The target is the gamma-interferon-responsive lysosomal thiol protein of Arabidopsis thaliana.

Target sequence: GKSGKVKLNLYYESLCPGCQEFIVDDLGKIFDYDLYTITDLKLFPFGNAELSDNLTVTCQHGEEECKLNALEACALRTWPDQKSQYSFIRCVESDTKGWESCVKNSGREKAINDCYNGDLSRKLILGYATKTKNLKPPHEYVPWVTLNGKPLDDSVQSTDDLVAQICNAYKGKTTLPKVCNSSASMSKSPERKWKLQVSYANKATNY

Starting minibinder: MKEIDIEYMTAREFIEQVEEYLEEHKDEDTPLVRLLRRFKSSGIWEDLAKYPDKIVRVSLRPV

Every structure and every verdict on binding here comes from prediction, not experiment.

The first step, Lys54His, ranks higher than the starting design and becomes the parent for further substitutions. From a binder loop, either residue hydrogen-bonds to the backbone of target Gln60 and rests against Gln60 and Tyr200. A compact ring may hold that arrangement more easily than a flexible lysine, but the contacts do not explain the gain, and binder Leu48 even loses touch with target Val198.

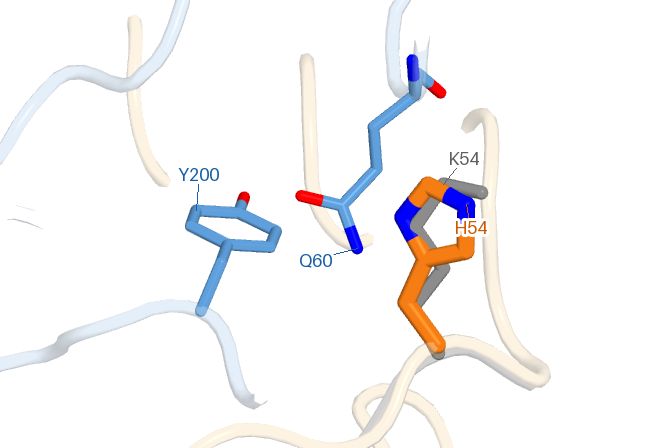
Lys54His beside target Gln60 and Tyr200, with the old side chain in gray, the new one in orange and target residues in blue. These views use one predicted model apiece and draw its polar contacts as dashes; the discussion ignores those that don't recur across predictions.

Arg61Lys, in the binder's second strand, is predicted to be neutral, so the parent stays. Both residues pair with target Lys195 backbone to backbone, a bond that needs no particular side chain, which probably explains the tolerance.

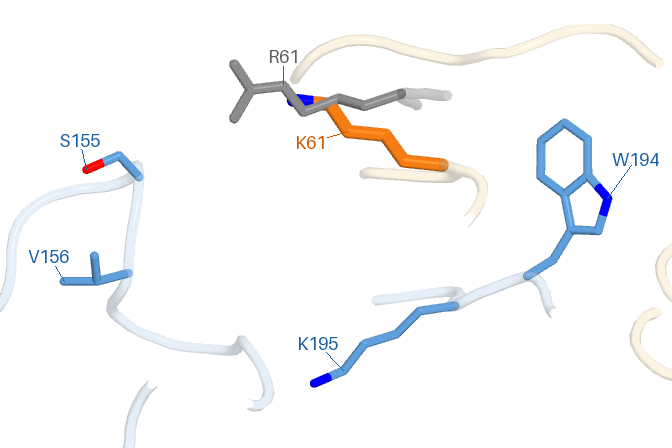
Arg61Lys with target Ser155, Val156, Trp194 and Lys195.

Val63Ala, at the binder's C-terminus, ranks lower and is dropped. Valine lies against the target stretch from Arg192 to Lys195, whereas alanine keeps only the backbone hydrogen bond to Lys193. A lone methyl group seems too small to cover this surface.

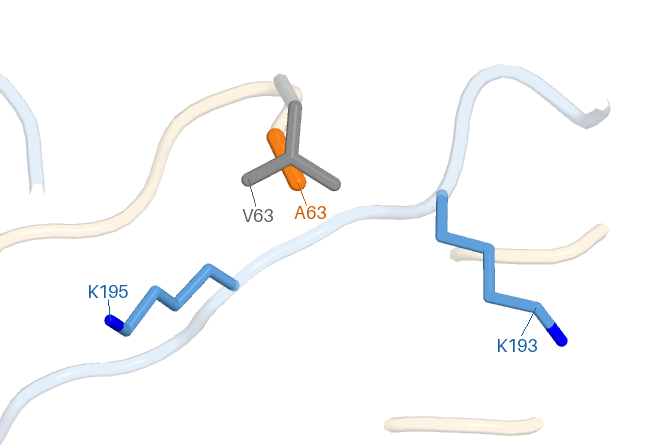
Val63Ala near target Lys193 and Lys195, with the parent laid onto the new pose.

The next step combines Pro31Met, Phe39Tyr, Gly43Trp and Val58Ser, and is predicted to be very harmful. In the parent's second helix, Pro31 touches target Lys193 and Phe39 covers target Leu196 and Val198. Gly43 in the third helix and Val58 in the second strand only graze the target. The variant cannot be placed reliably, so there are no new contacts to read. A hydroxyl on a hydrophobic patch, crowding by tryptophan and a less stable strand are all plausible causes.

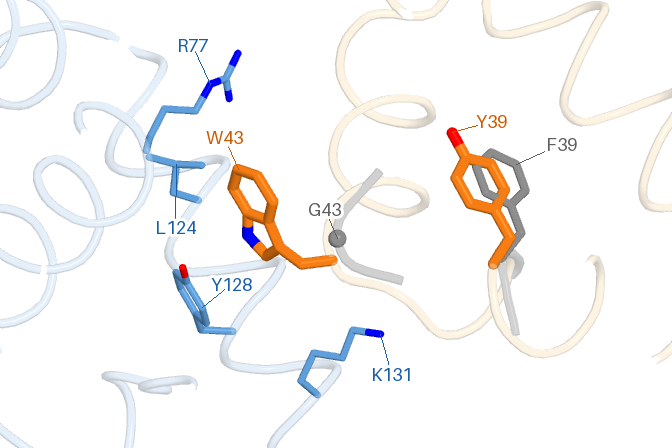
Gly43Trp and Phe39Tyr with target Arg77, Leu124, Tyr128 and Lys131, the parent superposed on the new pose.

Asp47Leu, Ile55Arg, Arg57Gln and Val58Ser together also rank far lower, again without a trustworthy pose. The parent's Asp47, in the third helix, hydrogen-bonds to target His61 and Tyr200. Along the strand, Ile55 sits on target Ala201 and Arg57 forms a salt bridge with target Asp154. Leucine cannot make those side-chain hydrogen bonds, and glutamine lacks the charge for the bridge. Val58Ser appears in both rejected sets, but its own effect is not isolated.

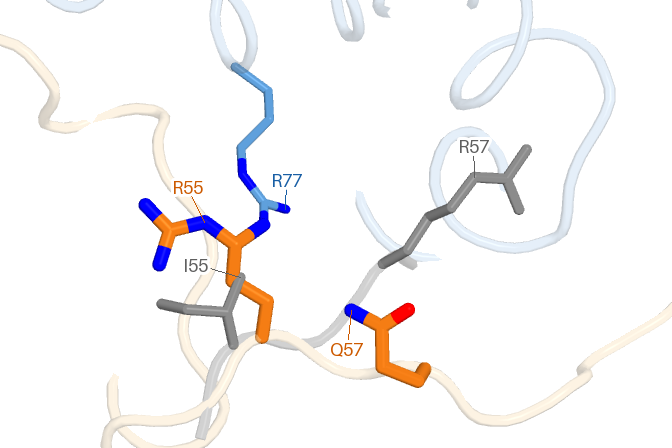
Ile55Arg and Arg57Gln with target Arg77, the parent laid onto the new pose.

Met1Gly, Pro31Asp, Leu32Gln and Ile44Met are predicted to be strongly beneficial as a set, and give the new parent. In the third helix, Met44 keeps isoleucine's contacts with target Pro17 and Val198 and also reaches Tyr200. Gln32 lies on target Trp194 as leucine does, position 31 trades target Lys193 for a light brush with Glu191 and Trp194, and position 1 still has no lasting contact. Elsewhere, binder Tyr8 gains a hydrogen bond to target Glu140, while Leu35 and Val56 pick up target Leu196 and Ser199, respectively. Methionine's longer, flexible chain is an attractive explanation, but the credit belongs to the group.

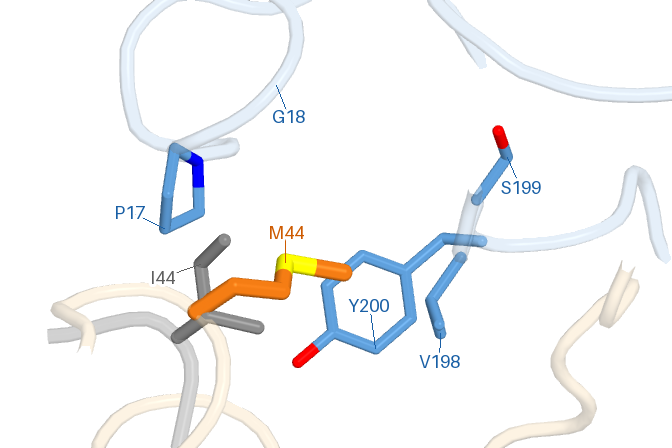
Ile44Met among target Pro17, Gly18, Val198, Ser199 and Tyr200.

With Phe14Met, Asp47Met, Ile55Tyr and Pro62Trp, the design ranks lower. Met14, in the first helix, still covers target Leu196 and Val198, Tyr55 reaches target Tyr207, and Trp62 spreads over target Arg192 to Trp194. Met47, however, touches target His61 and Tyr200 without aspartate's hydrogen bonds, and binder His54 loses its bond to target Gln60. The added bulk may not repay the loss of this polar network.

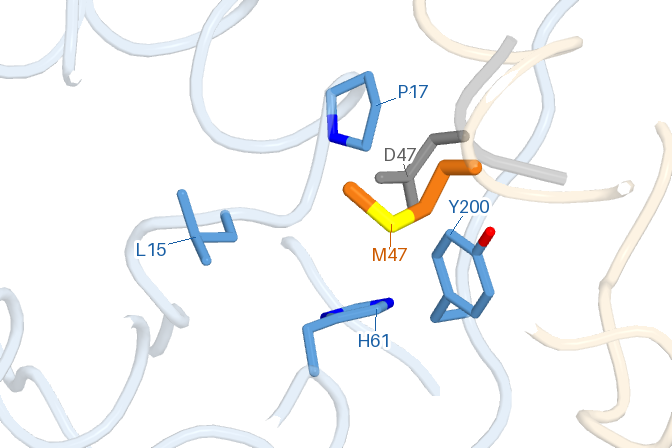
Asp47Met with target Leu15, Pro17, His61 and Tyr200.

A step carrying Tyr8Lys, Phe14Tyr, His54Lys and Ser59Thr is predicted to be highly deleterious. Lys8, in the first strand, makes a salt bridge with target Glu140, and Thr59 keeps the backbone pairing with target Gln197. But Tyr14 scarcely meets target Leu196 and leaves Val198, perhaps because its hydroxyl suits that hydrophobic site poorly. Lys54 undoes the earlier gain and here lacks the bond to target Gln60, while binder Gln32 and Leu35 both come off target Trp194.

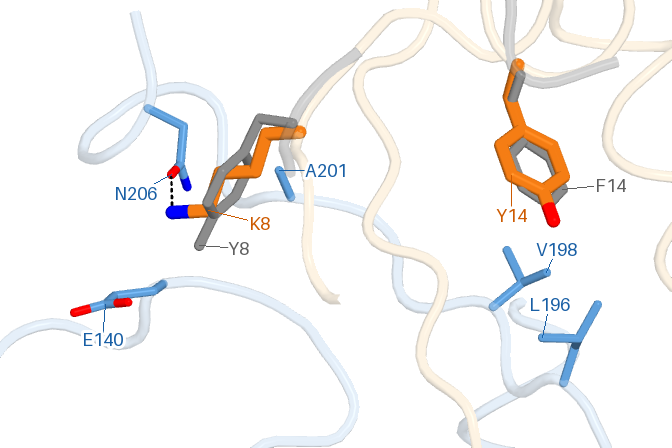
Tyr8Lys and Phe14Tyr with target Glu140, Leu196, Val198, Ala201 and Asn206.

Ile55Thr with Arg61Gln is predicted to be harmless, though no improvement, and is not kept. Both strand positions retain their backbone bonds, to target Ala201 and Lys195 respectively. Threonine, branched like isoleucine, still rests on Ala201, and glutamine adds a contact with target Gln157. The main chain appears to do most of the work here.

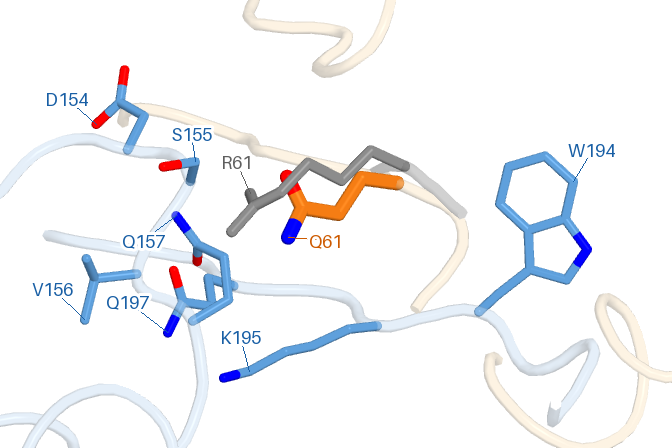
Arg61Gln with target Asp154 to Gln157, Trp194, Lys195 and Gln197.

Leu35Tyr, Met44Asn, Val56Lys and Arg61Tyr rank far below the parent, and no dependable complex emerges. In the parent, Leu35 lies along target Trp194 to Leu196, Met44 and Val56 both cover target Val198 and Tyr200, and Arg61 contributes a backbone bond. Putting an amide and a charge into that hydrophobic cluster is a likely cost, although the tyrosines may contribute too.

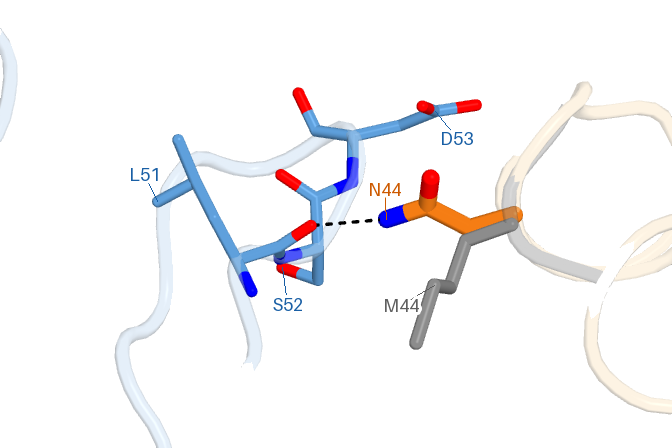
Met44Asn with target Leu51, Ser52 and Asp53, the parent superposed on the new pose.

The combination of Gln32Phe, Met44Ile, Tyr51Phe and Arg61Tyr is likewise predicted to be very harmful. Phe32 fails to settle on target Trp194, Ile44 no longer touches target Val198, and binder Tyr8 and Leu35 lose their links to target Glu140 and Trp194. The loop residue Phe51 still meets target His61. Tyr61 actually adds hydrogen bonds to target Gln157 and Gln197, so a residue can look better connected while the whole design ranks lower.

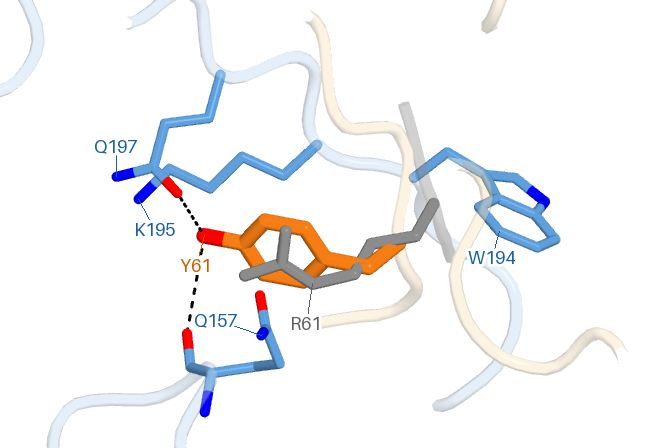
Arg61Tyr with target Gln157, Trp194, Lys195 and Gln197, the parent laid onto the new pose.

Lys2Leu with Gly43Ala is predicted to be helpful, and this pair makes the new parent. Before and after, position 2 only skims target Trp194 and position 43 target Pro17, so the contacts offer no explanation. Alanine favors a helix more than glycine does and may steady the third helix, but its effect cannot be separated from that of the N-terminal leucine.

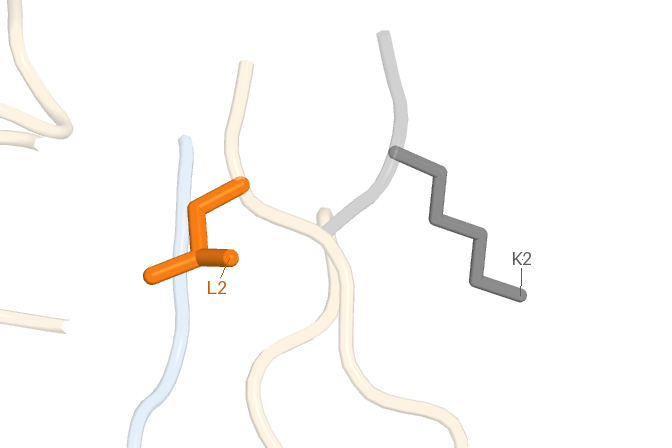
Lys2Leu, with the parent laid onto the new pose and no target residue near enough to draw.

Ala43Phe and Tyr51Asn together rank much lower. Phenylalanine makes no more of target Pro17 than alanine does, while asparagine replaces the ring lying on target His61 with glancing contacts to His61 and Tyr200. Lost aromatic packing, awkward bulk in the helix, or both could be responsible.

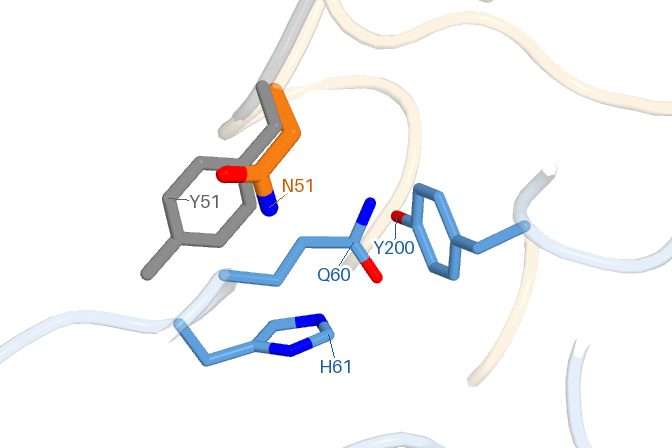
Tyr51Asn beside target Gln60, His61 and Tyr200.

For Val56Ile with Ser59Asp the prediction is neutral, and the parent stands. Isoleucine covers target Val198 to Tyr200 just as valine does. Asp59 keeps the backbone bond to target Gln197 and adds a salt bridge to Lys195, which may be worth little if water competes for both charges.

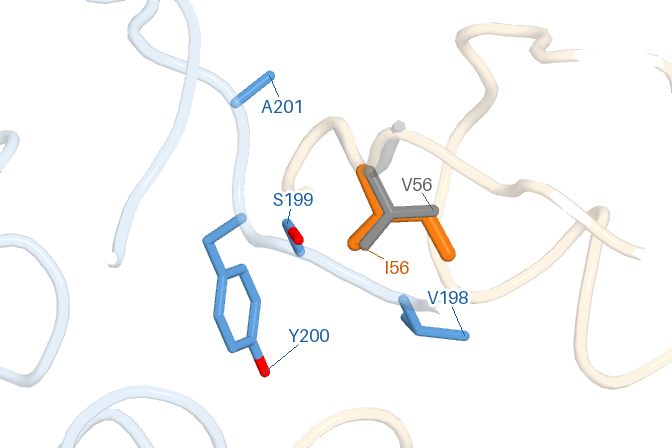
Val56Ile against target Val198, Ser199, Tyr200 and Ala201.

Val63Trp ranks level with the parent and is not carried forward. Tryptophan preserves the backbone pairing with target Lys193 and lies along Lys193 to Lys195, where valine touches Arg192 and Lys195. Taken with the alanine result, this suggests that the terminus benefits from some bulk and that valine supplies enough.

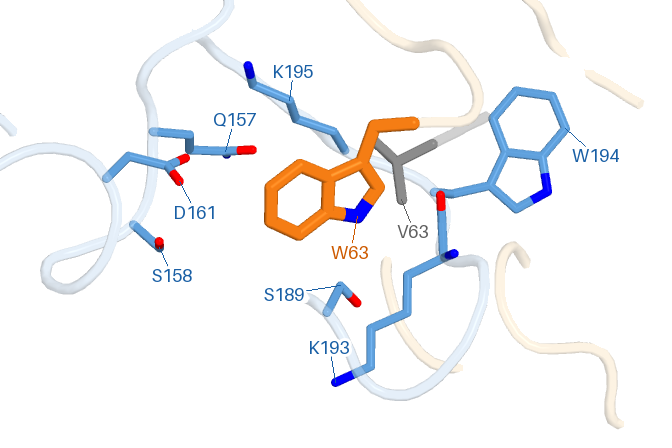
Val63Trp with target Gln157, Ser158, Asp161, Ser189 and Lys193 to Lys195.

Ser59Pro is predicted to be deleterious and is set aside. Proline touches target Gln197 but loses serine's backbone hydrogen bond to it. With no amide hydrogen and a constrained backbone, proline probably interrupts the strand pairing that threonine and aspartate both preserve.

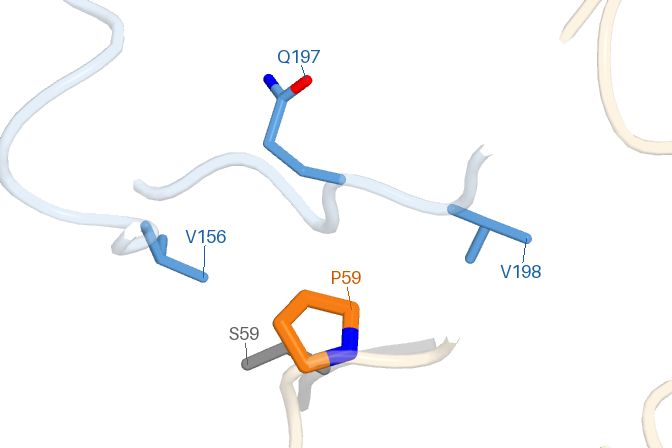
Ser59Pro with target Val156, Gln197 and Val198.

The best design overall carries Met1Gly, Lys2Leu, Pro31Asp, Leu32Gln, Gly43Ala, Ile44Met and Lys54His. It ranks far higher than the start, and its interface is predicted with confidence.

Final sequence: GLEIDIEYMTAREFIEQVEEYLEEHKDEDTDQVRLLRRFKSSAMWEDLAKYPDHIVRVSLRPV

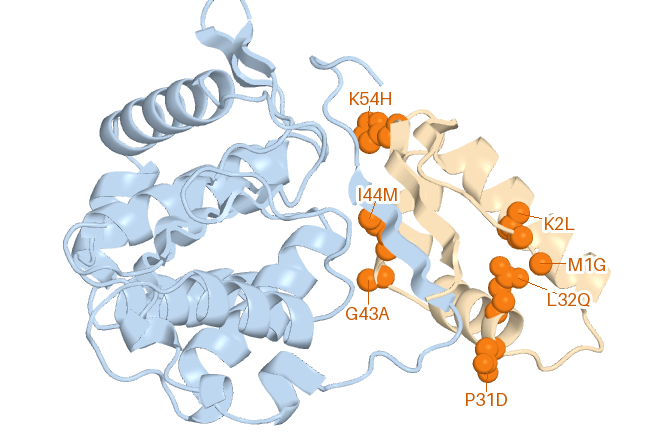
The final complex, with the target in pale blue, the binder in pale orange and side chains that differ from the start as orange spheres.

The predictions favor a binder that pairs a strand with target Lys193 to Ala201, through the backbone of binder positions 55, 57, 59, 61 and 63. Positions 55, 59 and 61 accept some different polar side chains, Arg57 supplies a salt bridge to target Asp154, and position 63 does better with valine or tryptophan than with alanine.

Beside that strand, they favor mostly hydrophobic cover for target Trp194, Leu196, Val198 and Tyr200, from binder Phe14, Leu35, Phe39, Met44, Leu60, Pro62 and a valine or isoleucine at 56. Around target Gln60, His61 and Tyr200, the higher-ranking designs keep hydrogen-bonding Asp47 and His54 and an aromatic Tyr51, while Tyr8 bonds to target Glu140.

The clearest things to avoid are proline at binder position 59 and alanine at 63. Evidence from combined substitutions, and so less certain, also argues against polar groups at 14, 39, 44 and 56, a hydrophobic residue at 47 and a large aromatic at 43. Extra contacts at the edges are not predicted to make up for disturbing this core.